# Tuning a minibinder against a Roseivirga response regulatory domain

The target was a response regulatory domain-containing protein from Roseivirga, and the sequence used may represent just one domain of it.

Target sequence: MLIGKQTPLNDTLLEALKIFMPNARLVSPRSFLAPDFMTGHSSAVVFVNLTDLTNEESDILTKLRTQFPGVKIVGMHTFMVPQMKDQILNRGFDAYLSFFDFSDDIEEVLESFGVYS

Starting minibinder, 69 residues: SLRERLKPGMLPEMYKDVRDILSNFEDEDDKKEVARELFEKYLKAFPDEESQARIRKVFKKIAREVFGL

The two are predicted to dock like this:
């Protein structure tokens, strides 16, 4: 699952994520937080467009941790800024990746999560 | 691949993402360093002339708005 707004950037990111996670789908922050959102048994890893979570980040992280047991949460920006890494991880994300460069690192990250065989 | 070309709808999202990243730094010198790093990464990732011109325009706007020119 990719949590982000319905934008051309996120549509492109979703297609690239499907190379590694074929069942990935784009879900808006509003739709994810809706009471009728299906709490799936389906997502071992969730990707998050950090820029799209202006006021919803804490609520999204809480719902993921309480309703998706064992989920790994990956924060994303267009490019990974090294100065942000510790802050992002301290906010409750399990990893931090770049939209435009994630293909170099994603397999190593997924392997470290135990979800990539 | 993702890096061959900026799509027309990506420019507003690129602008928002850069501004969001910069908002996490209080020190002006840190903001300038991060902005320069992002600018260089964008220019390297999208080598075509049209994308380069659009990237320069967005970062000129950010420089005015964040750093006062």
């Amino acid at each position: 699952m990719l949590i982000g707004k319905q934008t051309p950037l996120n549509d492109t990111l979703l297609e690239a994520l499907k190379i590694f996670m074929p069942n990935a789908r784009l879900v808006s922050p509003r739709s994810f937080l809706a009471p009728d959102f299906m709490t799936g048994h389906s997502s071992a890893v969730v990707f998050v467009n950090l820029t799209d979570l202006t006021n919803e980040e804490s609520d999204i992280l809480t719902k993921l941790r309480t309703q998706f047991p064992g989920v790994k949460i990956v924060g994303m920006h267009t490019f990974m800024v090294p100065q942000m890494k510790d802050q992002i991880l301290n906010r409750g994300f399990d990893a931090y990746l770049s939209f435009f460069d994630f293909s170099d690192d994603i397999e190593e990250v997924l392997e470290s999560f135990g979800v990539y065989s | 691949s993702l890096r061959e070309r900026l799509k027309p709808g990506m420019l507003p999202e690129m602008y928002k993402d850069v501004r969001d990243i910069l908002s996490n730094f209080e020190d002006e010198d840190d903001k300038k360093e991060v902005a320069r790093e992002l600018f260089e990464k964008y220019l390297k990732a999208f080598p075509d002339e049209e994308s380069q011109a659009r990237i320069r325009k967005v970062f000129k706007k950010i420089a005015r708005e964040v750093f006062g020119l």

The site centered on the target's H77, T78 and F79. Around them lay a polar patch at T51 and D52, a partly greasy surface formed by V81, Q83 and M84, and a largely hydrophobic region including L9, T12 and F100. The binder met this site with two helices and their neighboring loops.

Each design was compared with the best one so far, called the reference. All structures and effects described here came from computation, not from experiment.

## 1. K41L

The modeled complex suggested that K41L loosened binding relative to the starting design. In the binder's second helix, lysine and leucine both rested against the target's F79. Elsewhere, binder D20 lost its hold on target T51, while binder L6 gained contact with target F99 and F100. Nothing at the mutated position explained the decline.

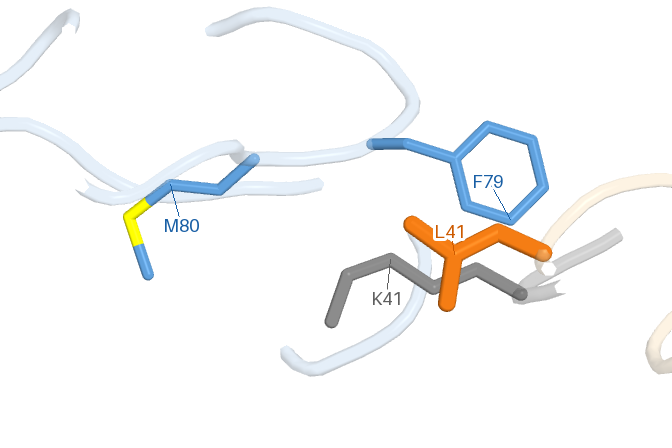
K41L beside the target's F79 and M80, with the old side chain in gray, the new one in orange and target residues in blue. In every panel, a dashed line is a polar contact in that particular model; the text follows the consensus of the predictions, so the two can differ.

## 2. I21F

The binder bearing I21F was predicted to underperform the reference by a wide margin. I21, in the first helix, had nestled against the target's H77 and V81. With phenylalanine there, the binder could not be placed reliably. Both side chains are hydrophobic, so the likely problem was a ring too bulky for the space.

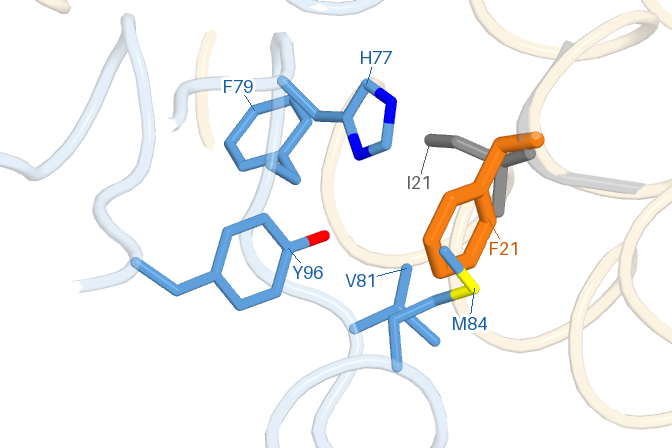
I21F, with the variant laid onto the earlier design's pose, near target H77, F79, V81, M84 and Y96.

## 3. D17V

D17V sharply weakened predicted affinity. From the first helix, D17 had hydrogen-bonded to the target's T51 and to both the side chain and backbone of T78. Valine's side chain can make none of these bonds, which may be why no convincing complex emerged.

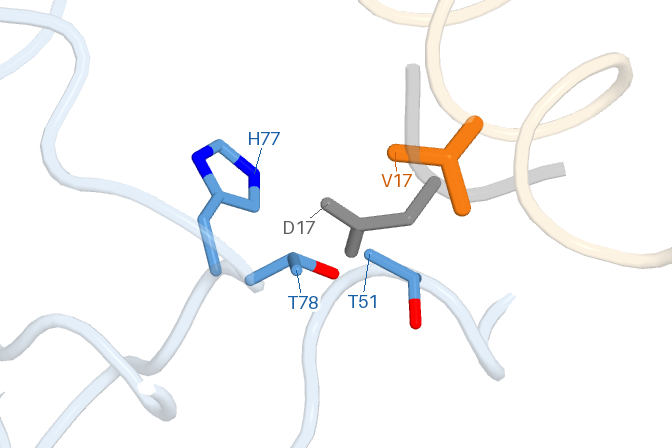
D17V with the target's T51, H77 and T78.

## 4. L38E

Modeling suggested that L38E greatly loosened binding. L38, in the second helix, had made a hydrophobic contact with the target's V81, and the mutant had no dependable binding geometry. Placing a charge in this greasy spot probably carried a steep cost in lost hydration.

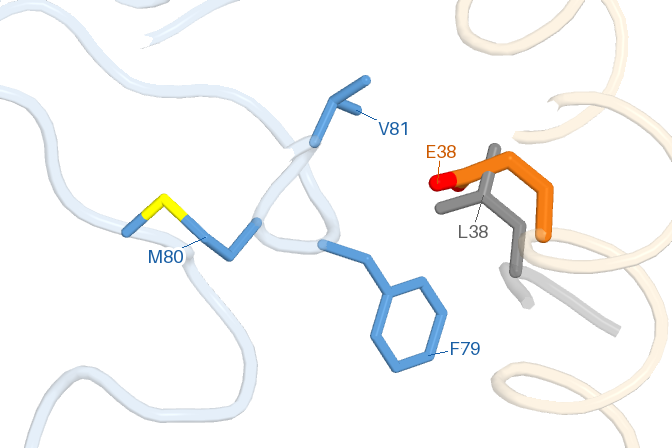
L38E with the target's F79, M80 and V81.

## 5. F25T

The binder bearing F25T fell far short of the reference in the predictions. F25, in the loop after the first helix, had laid its ring against the target's Q83 and M84. Small, polar threonine presumably could not cover that surface, and the binder's placement became uncertain.

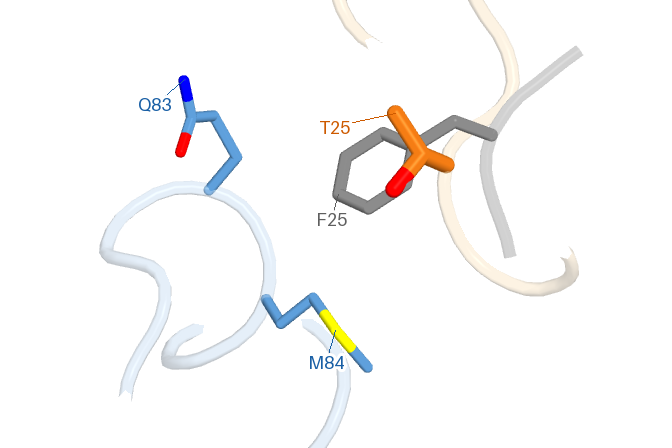
F25T with the target's Q83 and M84.

## 6. F46Y

F46Y lowered the expected affinity. F46 sat in the loop after the second helix, touching the target's F100. Tyrosine adds only a hydroxyl, which may have been unwelcome in nonpolar surroundings, but the mutant complex was too uncertain to show a cause.

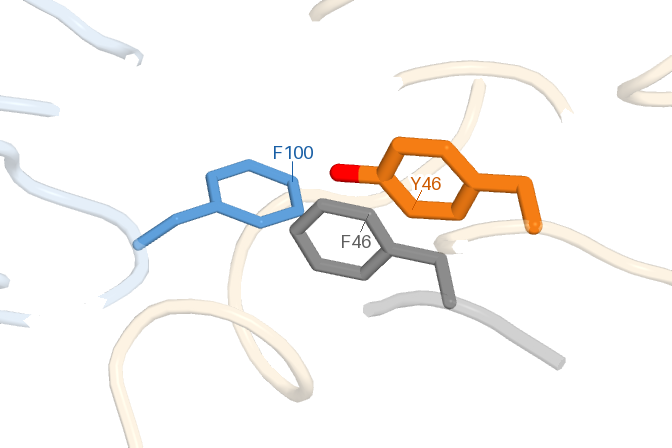
F46Y with the target's F100.

## 7. K16E

The modeled complex pointed to looser binding with K16E. This first-helix position only grazed the target's T51 before and after. Elsewhere, hydrogen bonds from binder D20 to target T51 and from binder Y42 to target T78 disappeared, although binder N24 gained one to target R91. Adding an acid near the target's D52 may also have hurt.

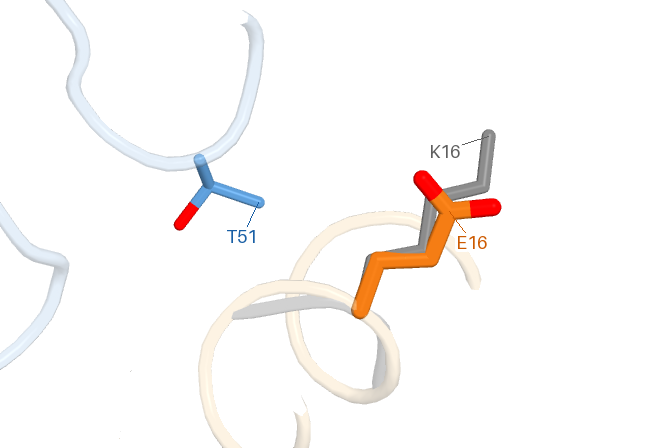
K16E with the target's T51.

## 8. D20H

The binder bearing D20H was predicted to outperform the reference. In the first helix, aspartate had hydrogen-bonded to the target's T51 and H77. Histidine kept the bond to H77 and packed against both L50 and T51, while binder N24 gained a hydrogen bond to target R91. A ring that can both pack and hydrogen-bond seemed to suit this mixed surface. D20H was carried forward as the new reference.

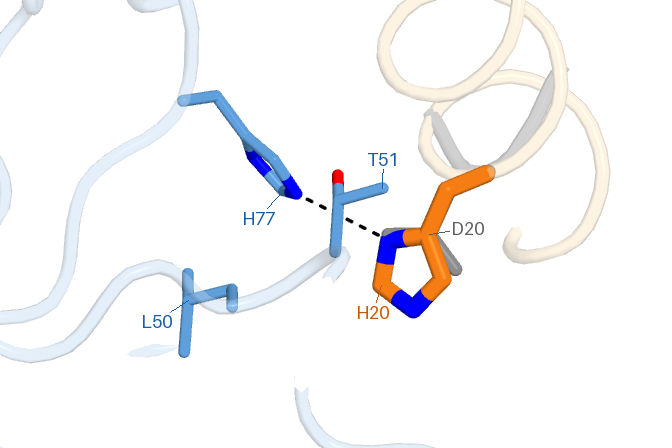
D20H with the target's L50, T51 and H77.

## 9. F25Y

Adding F25Y severely weakened computed affinity and left no trustworthy model of the complex. Unlike threonine, tyrosine preserved the ring that had met the target's Q83 and M84. Together, the two mutations suggested that this loop position needed a large nonpolar group, with little tolerance for a hydroxyl.

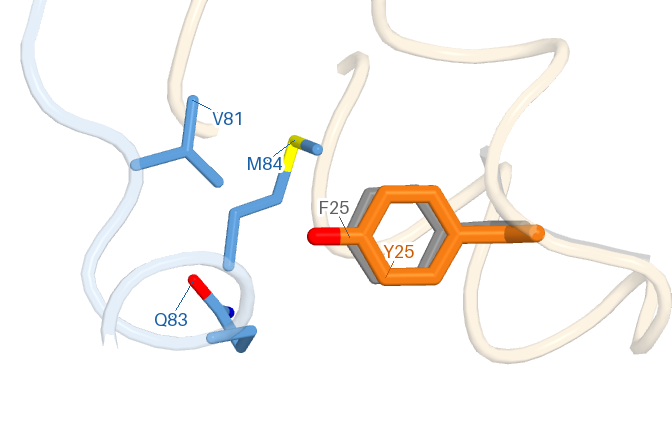
F25Y with the target's V81, Q83 and M84.

## 10. H20S

The modeled complex suggested that H20S loosened binding considerably. Serine still touched the target's T51 but gave up histidine's packing against L50 and its hydrogen bond to H77. Polarity alone was apparently insufficient, as serine seemed too short to reach a partner that both aspartate and histidine had engaged.

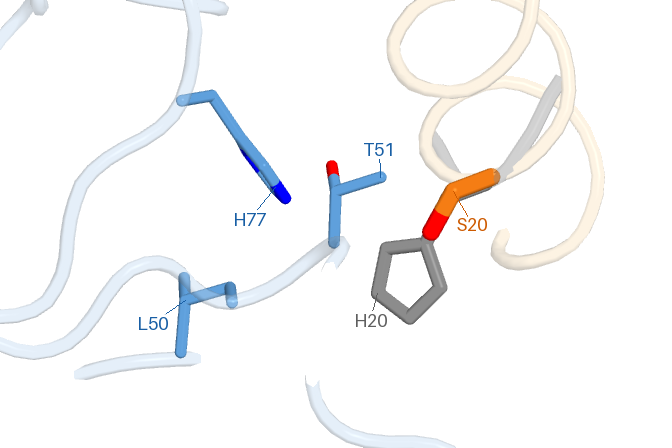
H20S with the target's L50, T51 and H77.

## 11. M10I

The binder bearing M10I beat the reference in the predictions. Methionine had lain against the target's L9 and T12, whereas isoleucine met T78. Other contacts along the first helix shifted too: binder L6 picked up target T12 and L13, and binder K7 gained target F100 as binder L2 let go of it. The shorter, branched side chain may have let the helix seat better. M10I joined D20H in the reference.

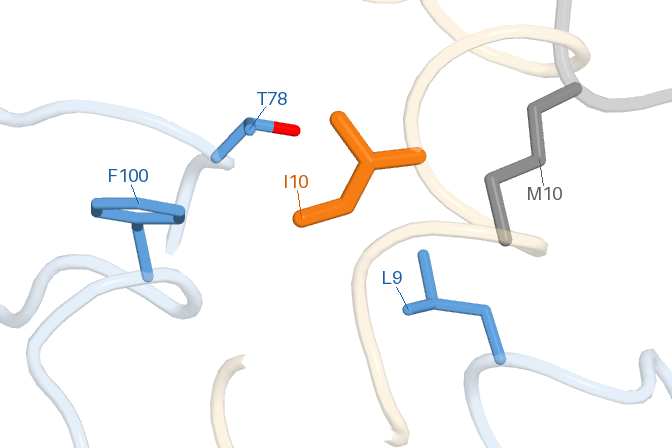
M10I, with the old binder laid onto the new pose, near target L9, T78 and F100.

## 12. E37F

E37F left predicted affinity about where it was. This second-helix position traded a hydrogen bond to the target's Q83 for packing against V81 and P82, while binder H20 lost a hydrogen bond to the backbone of target L53. Gains and losses may have canceled, and the mutation was not kept.

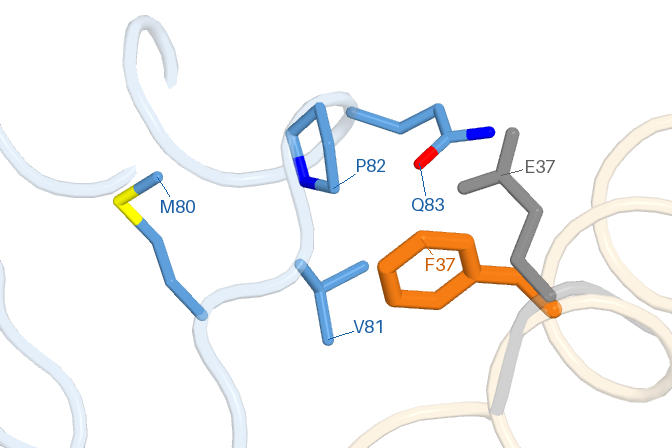
E37F with the target's M80, V81, P82 and Q83.

## 13. I10A

The model indicated that I10A loosened binding. Alanine touched the target's F100 instead of T78, and binder L6 and F46 also gained contact with F100. Those additions apparently could not replace isoleucine's fit. With both the longer methionine and the smaller alanine faring worse, shape seemed to matter here.

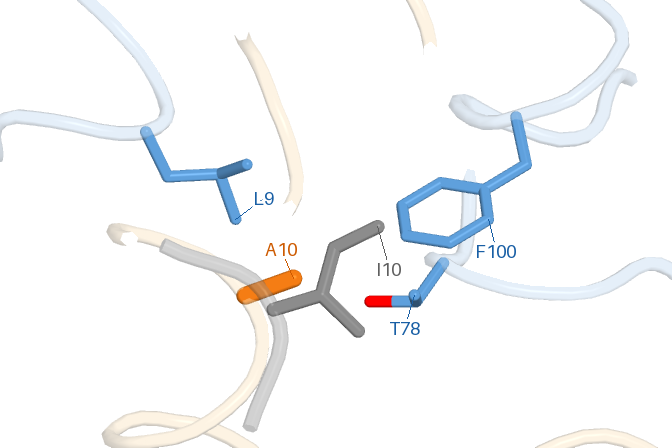
I10A with the target's L9, T78 and F100.

## 14. E33Y

The binder bearing E33Y was predicted to perform like the reference. In the second helix, glutamate had hydrogen-bonded to the target's Q83, and tyrosine leaned against that same residue instead. Either kind of contact seemed acceptable, and E33 stayed.

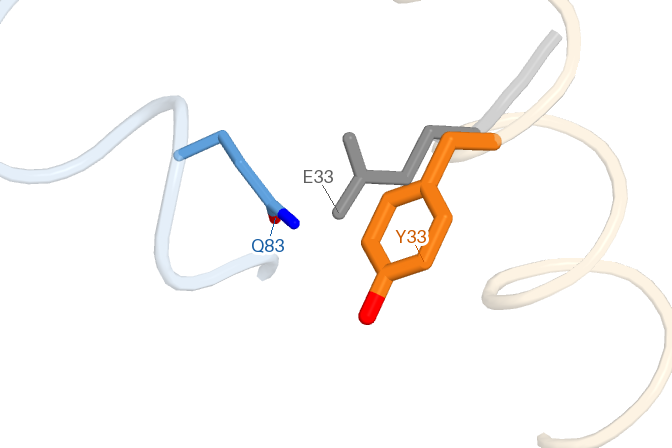
E33Y with the target's Q83.

## 15. D17E

D17E improved predicted affinity. In the reference, aspartate had hydrogen-bonded to the target's T51 and T78. Glutamate gave up the bond to T51 but bonded to both the side chain and backbone of T78, and packed against T51, H77 and T78. Its extra methylene plausibly gave the carboxylate a better reach. The gain came even though binder H20 lost its contacts with target L50 and its hydrogen bond to H77. The reference now carried M10I, D17E and D20H.

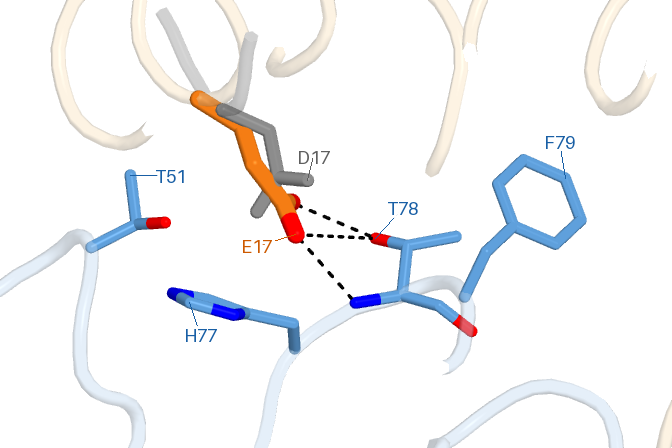
D17E with the target's T51, H77, T78 and F79.

## 16. E17N

The modeled complex suggested that E17N loosened binding. Shorter and neutral, asparagine engaged only the target's T51, abandoning H77 and T78. Binder H20 recovered its contacts with target L50, apparently without making up the difference. Like the valine result, this pointed to the value of a carboxylate that reaches target T78.

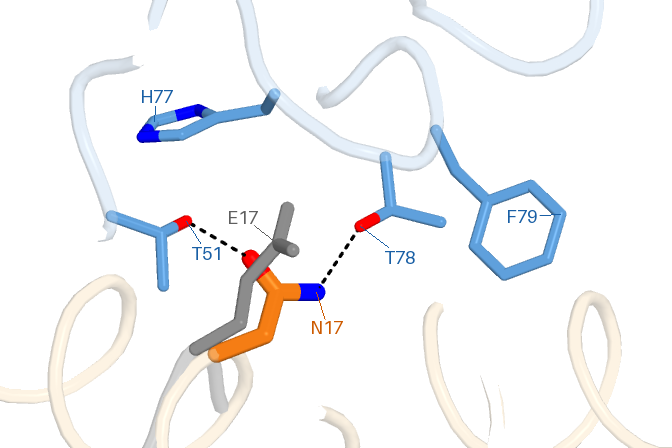
E17N with the target's T51, H77, T78 and F79.

## 17. K41L

The binder bearing K41L, this time built on the updated reference, performed about as well as that reference in the predictions. Leucine again preserved the contact with target F79, and binder H20 gained a hydrogen bond to the backbone of target L50. The same mutation had hurt the starting design, so its effect appeared to depend on the surrounding sequence. K41 was retained.

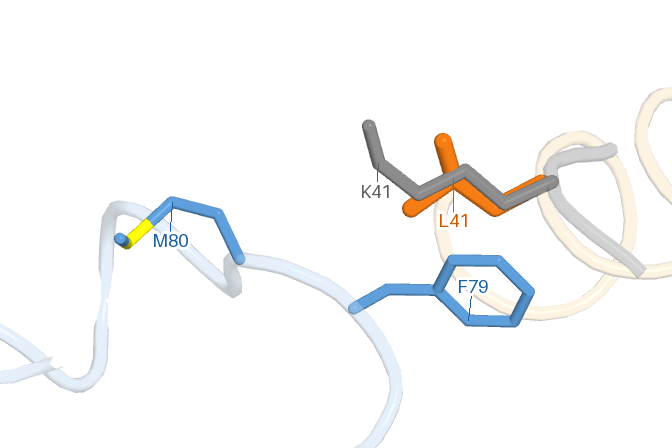
K41L with the target's F79 and M80.

## 18. E37K

E37K left computed affinity essentially unchanged. By now, glutamate only brushed the target's P82 and Q83, and lysine likewise only brushed Q83. Binder E33 lost its hydrogen bond to target Q83 at no evident cost. Tolerance of both a ring and a reversed charge suggested that position 37 contributed little, and the reference stood.

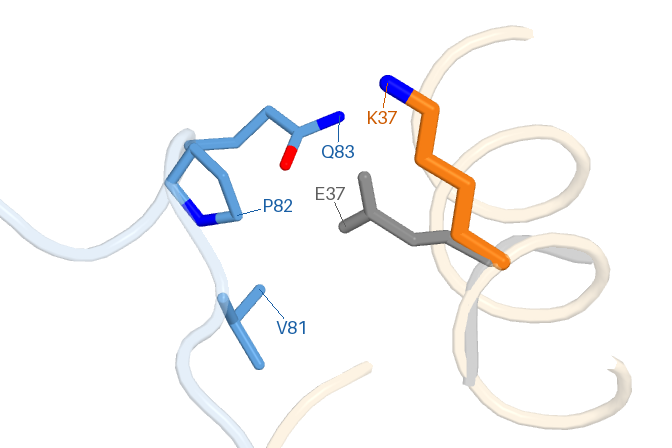
E37K with the target's V81, P82 and Q83.

## 19. Y42E

Modeling suggested that Y42E loosened binding. Both side chains reached from the second helix to the target's F79, and the mutant gained a hydrogen bond from binder K41 to the backbone of target M80. However, binder L6 and K7 lost contact with target L9 and F100, respectively. A carboxylate was probably also a poorer neighbor for F79 than an aromatic ring, and Y42 stayed.

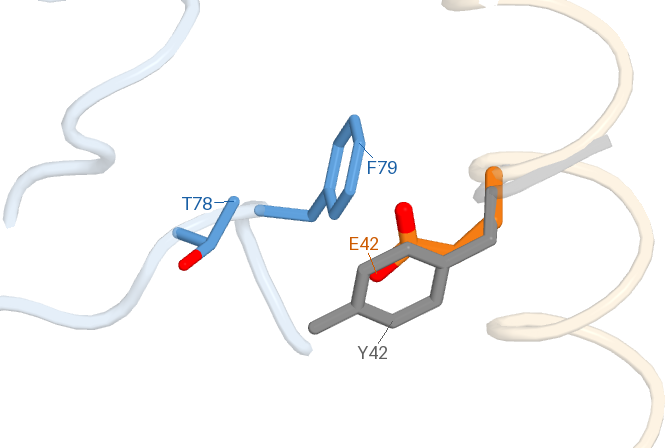
Y42E with the target's T78 and F79.

## What this target wants from a binder

The best design overall combined M10I, D17E and D20H. It was predicted to bind far better than the starting design, with a confidently modeled interface.

Final sequence: SLRERLKPGILPEMYKEVRHILSNFEDEDDKKEVARELFEKYLKAFPDEESQARIRKVFKKIAREVFGL

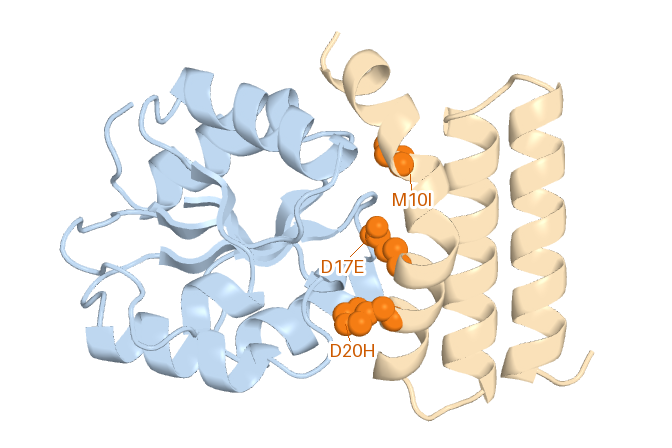
The whole final complex, with the target in pale blue, the binder in pale orange and the side chains changed by M10I, D17E and D20H as orange spheres.

The predictions favored a first helix fitted closely to the target's T51, H77 and T78. On the binder, that meant a branched hydrophobic isoleucine at 10, a glutamate at 17 to hydrogen-bond with target T78, and a histidine at 20 against target T51. Binder I21 and F25 supplied closely fitted nonpolar contacts around target M84, and aromatic Y42 was preferred over an acid beside target F79.

In the final model, binder L2 and L6 also covered hydrophobic surface, and binder R3 formed salt bridges with target D101 and D104, though none of these positions was varied. Binder K16 paired with target D52, consistent with keeping a positive charge there. Binder positions 33 and 37 accepted quite different side chains, while leucine at 41 was at best neutral.

The predictions disfavored shrinking binder positions 10 or 20, removing the carboxylate at 17, placing a bulky ring at 21, introducing acids at 16, 38 or 42, and replacing the phenylalanines at 25 or 46 with hydroxyl-bearing side chains.